Design review of a minibinder against rat cystatin domain-containing protein 1

The target is the cystatin domain of cystatin domain-containing protein 1 from Rattus norvegicus.

Target sequence: ASVEFAVAQFNDNNSEENTYRLLEVGRAQKKTWTMIFLMDLEMGRTICKKHDENIHNCPLLQGSGEKKVHCVFQVDARPW

Starting binder sequence: SSDSLLSLSDLLSLIKAILSEFFEVEFTQLSDNEAIMKLKPKDDDDDGEQTVTVLLTLKDNVLTANIIEQKDDKDGKKPPFEFTMIVMVTKVNN

Backbone model:
């Protein structure tokens, strides 16, 4: 799966506003920046397989095999 | 339970999608629960390159990062790069 597809798929399916509570992320600037961010993601299982060529508009599984997960992503990238 | 909610390869794909905005990212998966991640900050106008090699370990639906190697550029002027990362996975539906 492409990088853009994975992010777009999960963002489209994650409708909770508090998912991006700390969307203000420190940015790497000339590699001397401290970069810190917290990201909440909700992802759902779709009917498509990883090797399918057209997975960016894939419907979510419903009923049998339905699965949704929530990922909390914390990154602290600091020089020193 | 001991069952993983997401496979390591799925988590690596998500991490790549997120970190690629800031870093050039490469993975080498070692096992079902270990991988090597190599990070290089995307260049701006600095003449040096700094890379970090990170061991990613998945246990109990928590992926953690430990730096195992840092490689500075030819200048040697830059301080060591610190990197920590935790990804926690929880179930949303039953």
């Amino acid at each position: 799966a492409s990088v853009e597809f994975a992010v777009a798929q999960f963002n489209d399916n994650n409708s909770e506003e508090n998912t991006y509570r700390l969307l203000e992320v420190g940015r790497a600037q000339k590699k001397t920046w401290t970069m810190i961010f917290l990201m909440d993601l909700e992802m759902g299982r779709t009917i498509c397989k990883k090797h399918d060529e057209n997975i960016h508009n894939c419907p979510l599984l419903q009923g049998s095999g339905e699965k949704k997960v929530h990922c909390v992503f914390q990154v602290d990238a600091r020089p020193w | 339970s001991s069952d993983s909610l997401l496979s390591l390869s799925d988590l690596l794909s998500l991490i790549k999608a997120i970190l690629s905005e800031f870093f050039e990212v490469e993975f080498t998966q070692l096992s079902d629960n270990e991988a090597i991640m190599k990070l290089k900050p995307k260049d701006d106008d600095d003449d040096g390159e700094q890379t970090v090699t990170v061991l990613l370990t998945l246990k109990d639906n928590v992926l953690t990062a430990n730096i195992i190697e840092q490689k500075d550029d030819k200048d040697g002027k830059k301080p060591p790069f610190e990197f920590t990362m935790i990804v926690m996975v929880t179930k949303v539906n039953n």

No experiment stands behind the structures or binding outcomes described here; all are computed predictions.

1. The Val89Ile/Thr90Tyr variant is predicted to associate with the target about as readily as the starting design, which remains the incumbent. Both positions lie in the binder's fifth strand, which pairs with a target strand. Val89 rests against target Val69 and Cys71, while Thr90 makes a backbone hydrogen bond with target His70. The variant cannot be placed reliably, so how the larger side chains fit is unknown.

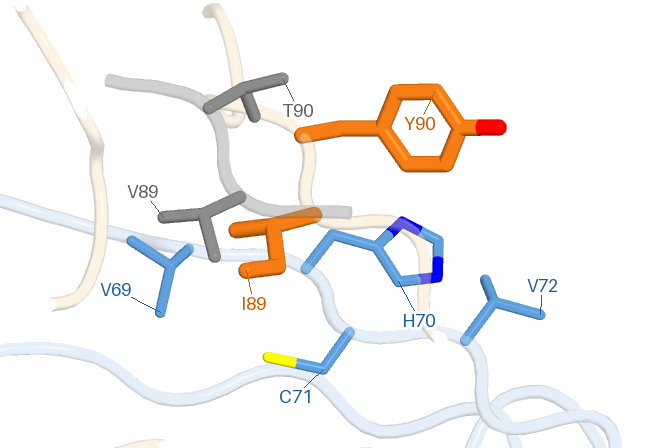
Val89Ile/Thr90Tyr near target Val69, His70, Cys71 and Val72, with old side chains gray, new ones orange and target residues blue. Throughout, dashed lines are the polar contacts of just the one model drawn; the text counts only contacts that most of the models share.

2. Predicted binding after Phe22Tyr/Glu82Ser/Thr84Arg remains comparable, and the incumbent stays. In the binder's first helix, Tyr22 keeps the contact with target Met35 and adds a hydrogen bond to target Lys30. In the pairing strand, Ser82 and Arg84 preserve their backbone bonds, and Ser82 meets target Trp80. Arg84 forms a salt bridge with target Asp76 but also approaches target Arg78, so attraction and repulsion may cancel.

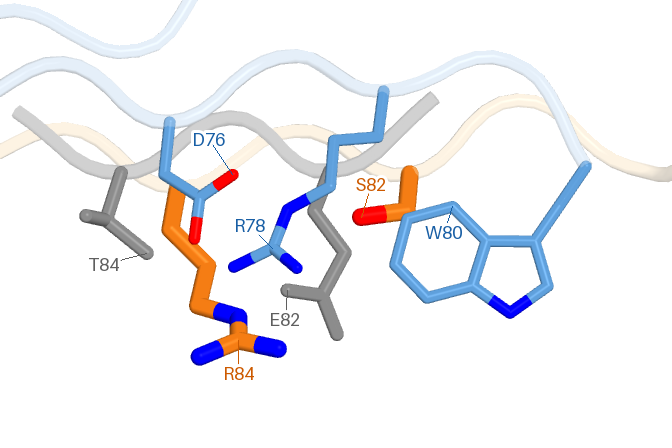
Glu82Ser/Thr84Arg beside target Asp76, Arg78 and Trp80.

3. With Asp72Pro/Gly76Asp/Thr84Asn, the binder's modelled hold is essentially unchanged, and nothing is carried forward. Binder loop positions 72 and 76 have no lasting target contact before or after. Asn84 makes the same backbone bond to target Asp76 as threonine does, an interaction that needs no particular side chain.

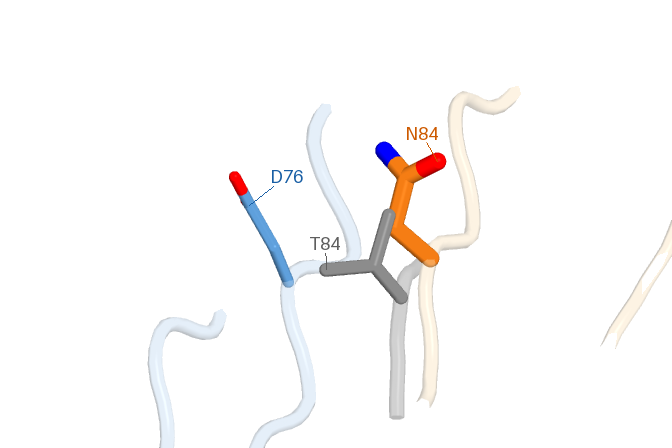
Thr84Asn opposite target Asp76.

4. The Ala17Gly/Met88Glu variant is predicted to be a better binder and becomes the incumbent. In the first helix, Ala17 has no consistent contact, whereas Gly17 grazes Ser2, Phe5, Ala6 and Gln9 of the target helix. Binder Leu6 gains contact with target Phe10, and binder Ile18 with target Ala6. Glu88 keeps the backbone bond to target Val72 but gives up methionine's packing there. Removing a methyl group may let the helices settle together, although the two replacements are not tested separately.

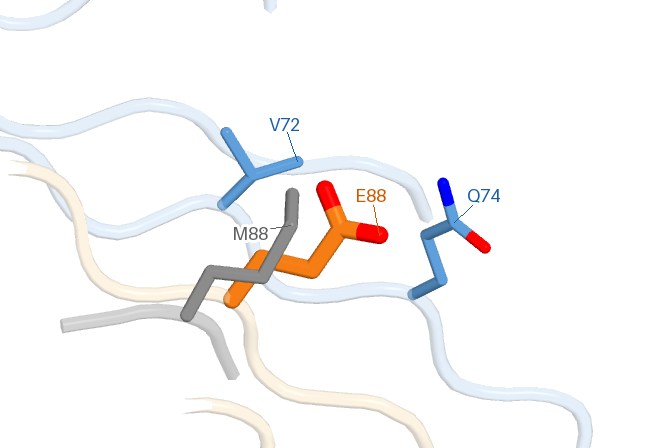
Met88Glu beside target Val72 and Gln74.

5. Thr84Asn/Glu88Lys/Thr90Ser is neutral for predicted binding and is not adopted. These strand positions retain their backbone bonds to target Asp76, Val72 and His70, respectively. Even a charge reversal at binder position 88 is tolerated, which suggests that the previous gain owes little to glutamate's charge.

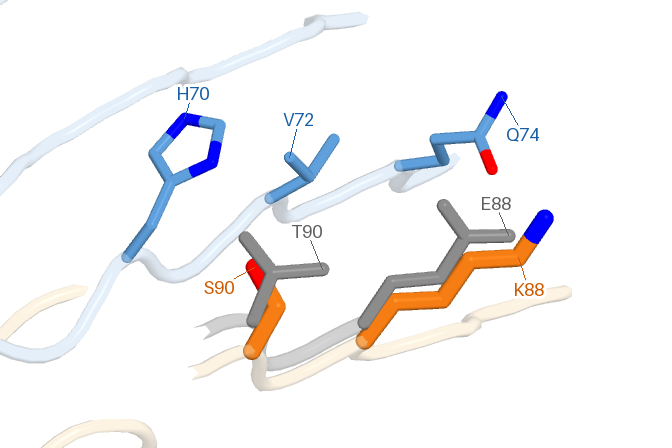
Glu88Lys/Thr90Ser alongside target His70, Val72 and Gln74.

6. Upon Gly17Ala/Ile86Thr/Val92Asp, the complex is predicted to form slightly less readily, so the incumbent stands. The restored methyl of Ala17 meets target Ala6 and Gln9, and Thr86 keeps the backbone bond to target Gln74. Just past the binder's strand, Val92 nestles among target Glu42, Lys68, Val69 and His70. Aspartate loses most of that packing and puts a negative charge beside Glu42. Either this or crowding between the helices could explain the small loss.

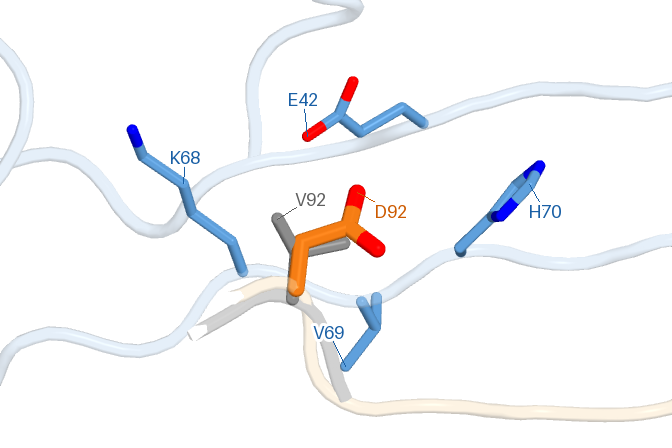
Val92Asp among target Glu42, Lys68, Val69 and His70.

7. The Ser9Tyr/Asp10Arg/Met85Asp variant is expected to associate far less readily than the incumbent and is dropped. In the incumbent's helix, Ser9 has no regular partner, while Asp10 lies against target Phe10 and Asn14 and hydrogen-bonds to the backbone of target Ser15. In the strand, Met85 covers target Val75. Placing a charge at that hydrophobic contact is a plausible cause, but the variant has no dependable bound structure and the helix replacements may contribute.

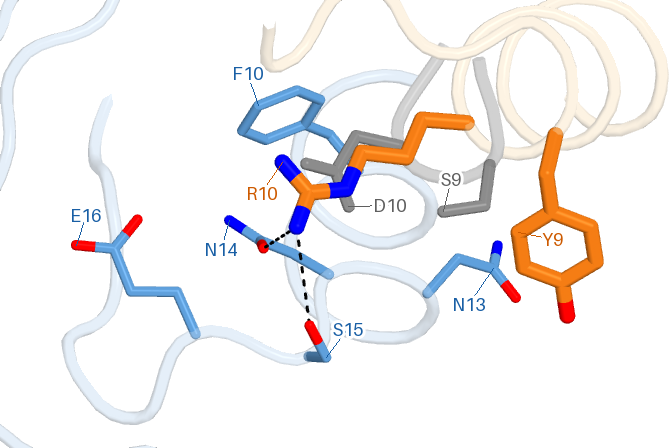
Ser9Tyr/Asp10Arg near target Phe10, Asn13, Asn14, Ser15 and Glu16.

8. Computed binding after Gly17Met/Pro79Lys/Asn94His deteriorates, and the incumbent is kept. Met17 presses against target Phe5, Ala6 and Gln9, while binder Ile18 loses target Ala6, as though the long side chain props the helices apart. In a binder loop, Lys79 only brushes target Trp80, against which proline rests. At the binder's end, His94 trades a hydrogen bond to target Glu66 for a backbone bond to target Lys68. Any of these could share in the loss.

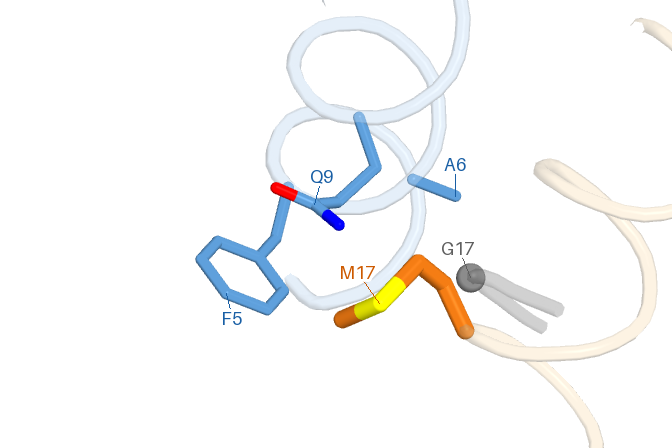
Gly17Met facing target Phe5, Ala6 and Gln9.

9. With Leu6Met/Lys78Pro/Glu82Asn, the predicted hold stays about the same, and the replacements are set aside. In the binder's loops, Met6 keeps target Phe10 but loses target Val69, and Pro78 touches target Trp80 as lysine does. Asn82 gives up the salt bridge to target Arg78, retains the backbone bond and gains contact with Trp80. The bridge seems dispensable, though a new one between binder Glu21 and target Lys30 may compensate.

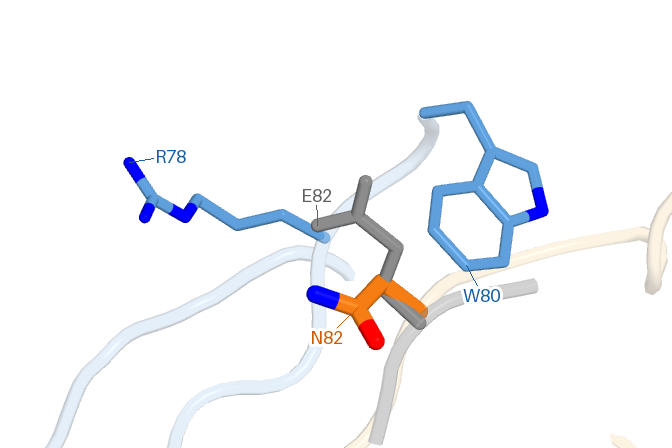
Glu82Asn next to target Arg78 and Trp80.

10. The Gly17Ser/Pro41Leu/Val92Asp variant is modelled as a worse binder than the incumbent and is discarded. Pro41, in the binder's second strand, has no persistent target contact. Ser17 adds bulk where glycine skims the target helix, and Asp92 puts a charge where valine lies against target Glu42. Both are plausible liabilities, but the variant's placement is too uncertain for contacts to explain the result.

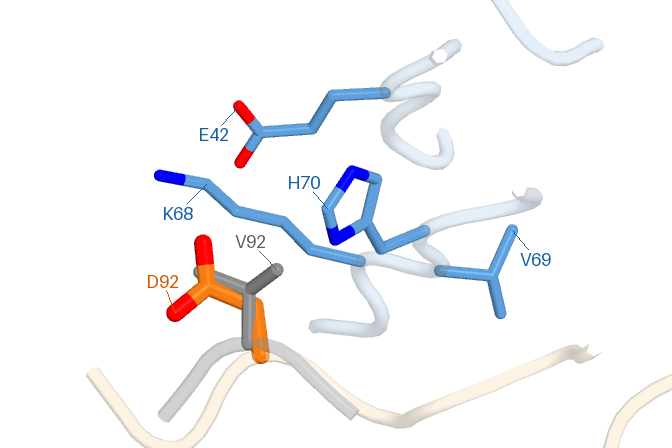
Val92Asp with target Glu42, Lys68, Val69 and His70.

11. Glu82Gln/Ile86Asn/Thr90Leu is neutral for computed binding, leaving the incumbent in place. Gln82 exchanges the salt bridge with target Arg78 for a hydrogen bond, and the backbone bonds to target Arg78, Gln74 and His70 all persist. Side chains alternate faces along a strand, and these even-numbered binder positions probably point away from the hydrophobic interface, which would explain their tolerance.

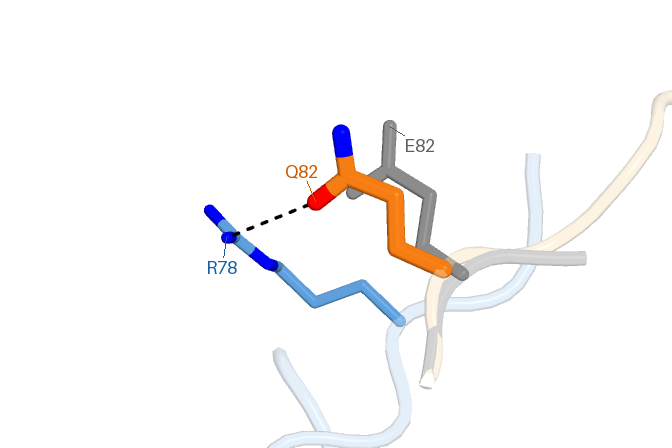
Glu82Gln beside target Arg78.

12. Upon Phe23Trp/Asp43Asn/Phe81Tyr, the complex is expected to form about as readily, and the incumbent stays. In the binder's first strand, the larger Trp23 reaches target Met35 as well as Ala77. In the binder's loops, Tyr81 has only glancing contact with target Arg78, where phenylalanine packs, and position 43 still has no stable partner. The larger aromatics bring no evident net benefit.

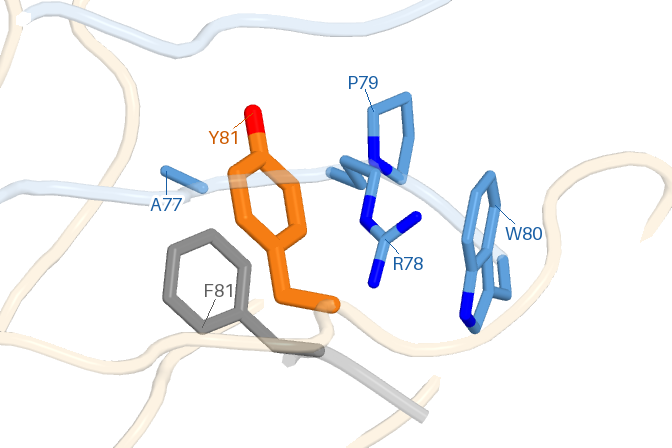
Phe81Tyr near target Ala77, Arg78, Pro79 and Trp80.

13. The Thr90Val/Val92Asp variant is predicted to associate about as readily as the incumbent and is not retained. Val90 adds packing to its backbone bond with target His70. Asp92 now lies against target Lys67 and Lys68, near the like charge of target Glu66, and loses valine's backbone bond. Since aspartate is tolerated here, suspicion in trials 6 and 10 shifts toward the loss of binder Gly17, although Val90 could be masking a cost.

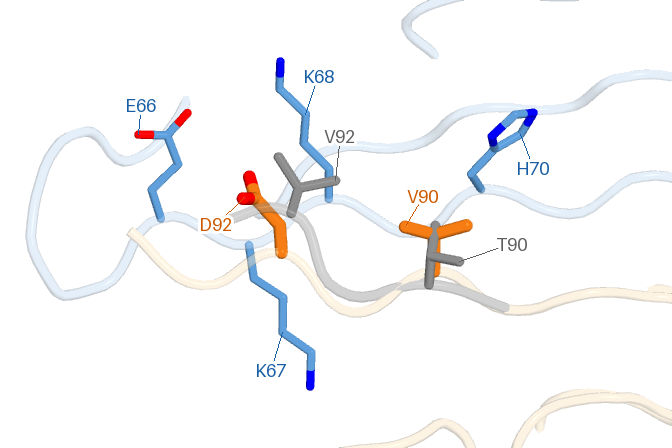
Thr90Val/Val92Asp near target Glu66, Lys67, Lys68 and His70, with the old binder superimposed on the new pose.

14. Predicted binding after Asp10Gln/Ser13Ala/Gln50Arg improves, making this variant the incumbent. Binder Asp10 sits close to the negative charge of target Glu16. Neutral Gln10 instead hydrogen-bonds to target Glu16 and Asn14 while still lying against target Phe10. Ala13, like serine, only skims the target helix, and Arg50 gives a binder loop a new contact with target Trp80. Turning a repulsion into a hydrogen bond is an appealing explanation, but no replacement is isolated.

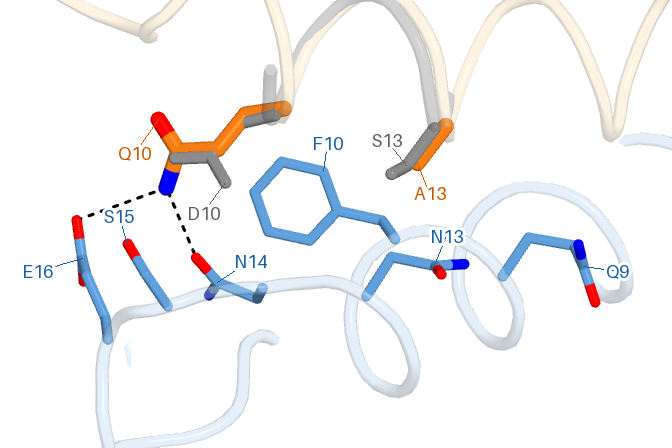
Asp10Gln/Ser13Ala facing target Gln9, Phe10, Asn13, Asn14, Ser15 and Glu16.

15. With Ile15Thr/Asp43Ser/Thr90Ser, the modelled hold tightens, and all three replacements pass into the incumbent. Binder helix position 15 grazes target Phe73 with either side chain, loop position 43 remains without a lasting contact, and Ser90 keeps the backbone bond to target His70. Elsewhere, binder Leu14 loses target Phe73 and binder Lys78 loses target Trp80. These contacts do not explain the gain.

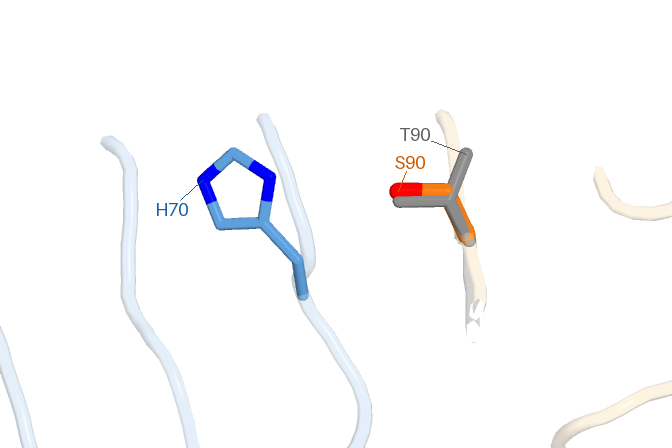
Thr90Ser opposite target His70.

16. The Gln10Glu/Thr15Ile/Gly17Ala variant is predicted to be a far worse binder, and the incumbent stands. Glu10 keeps a hydrogen bond to target Asn14 but returns a negative charge to the vicinity of target Glu16. Ala17 puts a methyl against target Phe5, Ala6 and Gln9, while Ile15 still only brushes target Phe73. Repulsion and crowding would fit the earlier trials, but this variant undoes part of each adopted set, so the loss cannot be apportioned.

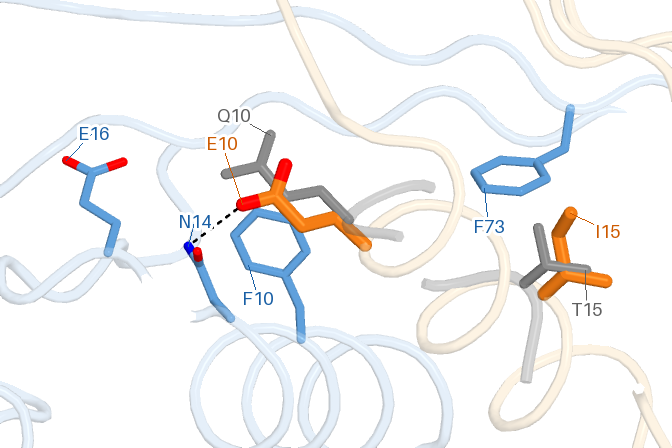
Gln10Glu/Thr15Ile with target Phe10, Asn14, Glu16 and Phe73.

17. Thr15Tyr/Pro79Ile/Pro80Gln is strongly unfavorable for predicted binding and is dropped. In the incumbent, Thr15 lightly touches target Phe73, Pro79 rests on target Trp80, and Pro80 grazes target Arg78. Tyrosine may be too bulky for its site, or removing both prolines may slacken the loop leading into the pairing strand. Without a reliable model of this complex, both ideas are conjecture.

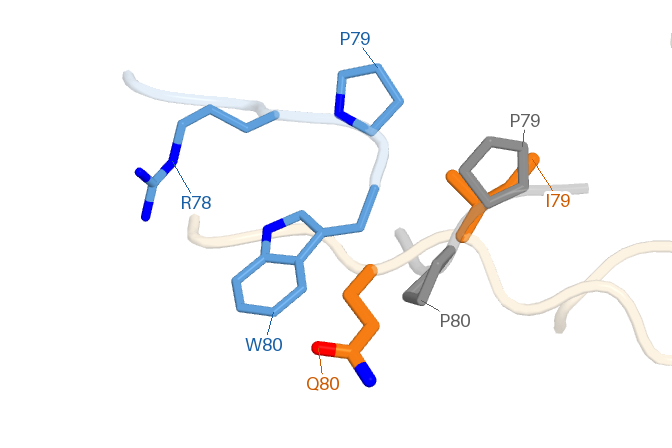
Binder Pro79Ile/Pro80Gln near target Arg78, Pro79 and Trp80.

18. Upon Thr84Asn/Glu88Tyr, the complex is computed to form about as readily, and the incumbent is kept. The backbone bonds to target Asp76 and Val72 survive, and the tyrosine ring adds packing against Val72. Other contacts shift both ways: binder Phe22 gains target Phe37, while binder Ile18 loses target Met39. Covering target Val72 appears to offer little.

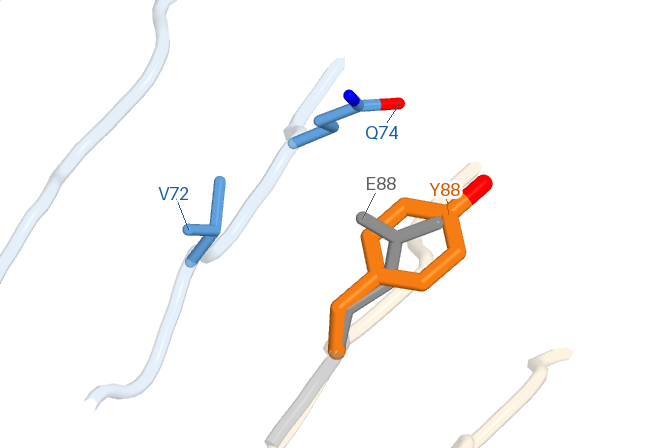
Glu88Tyr beside target Val72 and Gln74.

19. The Ile18Leu/Phe22Tyr variant is predicted to associate about as readily as the incumbent and is not adopted. In the binder's helix, Leu18 keeps target Ala6 and Phe73 but exchanges target Phe37 and Met39 for Val3. Tyr22 retains target Met35 and adds target Lys30. This largely hydrophobic patch seems to accept similar side chains in somewhat different arrangements.

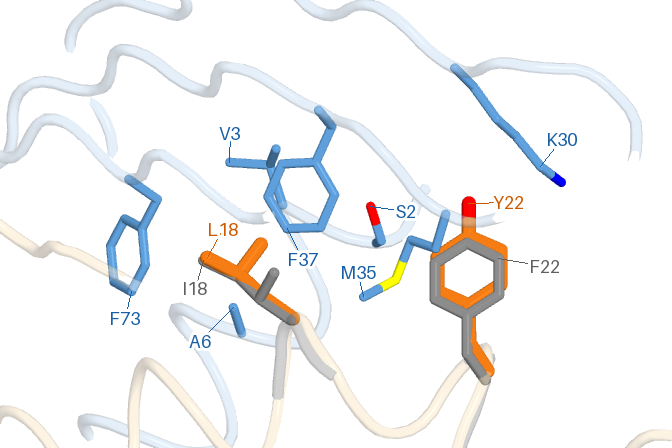
Ile18Leu/Phe22Tyr among target Val3, Ala6, Lys30, Met35, Phe37 and Phe73.

The best design overall comes from trial 15 and carries Asp10Gln/Ser13Ala/Ile15Thr/Ala17Gly/Asp43Ser/Gln50Arg/Met88Glu/Thr90Ser. It is predicted to bind far better than the starting design, with moderate confidence in the modelled interface.

Final binder sequence: SSDSLLSLSQLLALTKGILSEFFEVEFTQLSDNEAIMKLKPKSDDDDGERTVTVLLTLKDNVLTANIIEQKDDKDGKKPPFEFTMIVEVSKVNN

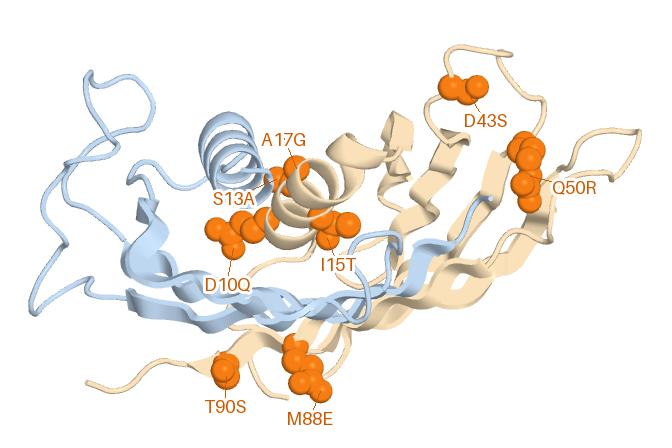
The whole final complex, with the target pale blue, the binder pale orange and side chains that differ from the start shown as orange spheres.

The predictions favor a binder strand paired, backbone to backbone, with the target from Lys68 to Arg78. On one face, binder Phe83, Met85, Val87 and Val89 cover target Ala77, Val75, Phe73 and Cys71. These are best kept hydrophobic, since a set containing aspartate at 85 fares very poorly. The even binder positions from 82 to 90 supply backbone bonds and accept varied side chains. At the strand's ends, binder Val92 packs more fully than aspartate, and binder Pro79 is worth keeping against target Trp80, as both sets that replace it lose ground.

On the binder's helix, the predictions favor hydrophobic side chains at 14, 18 and 22, which cover target Ala6, Phe10, Met35, Phe37, Met39 and Phe73. They also favor a neutral hydrogen-bonding residue such as glutamine at binder position 10, and glycine at 17, where every set that adds a side chain does worse. Binder Thr15 and Arg50 accompany gains, and Arg50 hydrogen-bonds to the backbone of target Pro79 in the final model. All these preferences are inferred from combined replacements. The main things to avoid appear to be bulk against the target helix, negative charge beside target Glu16, and charge on the strand's hydrophobic face.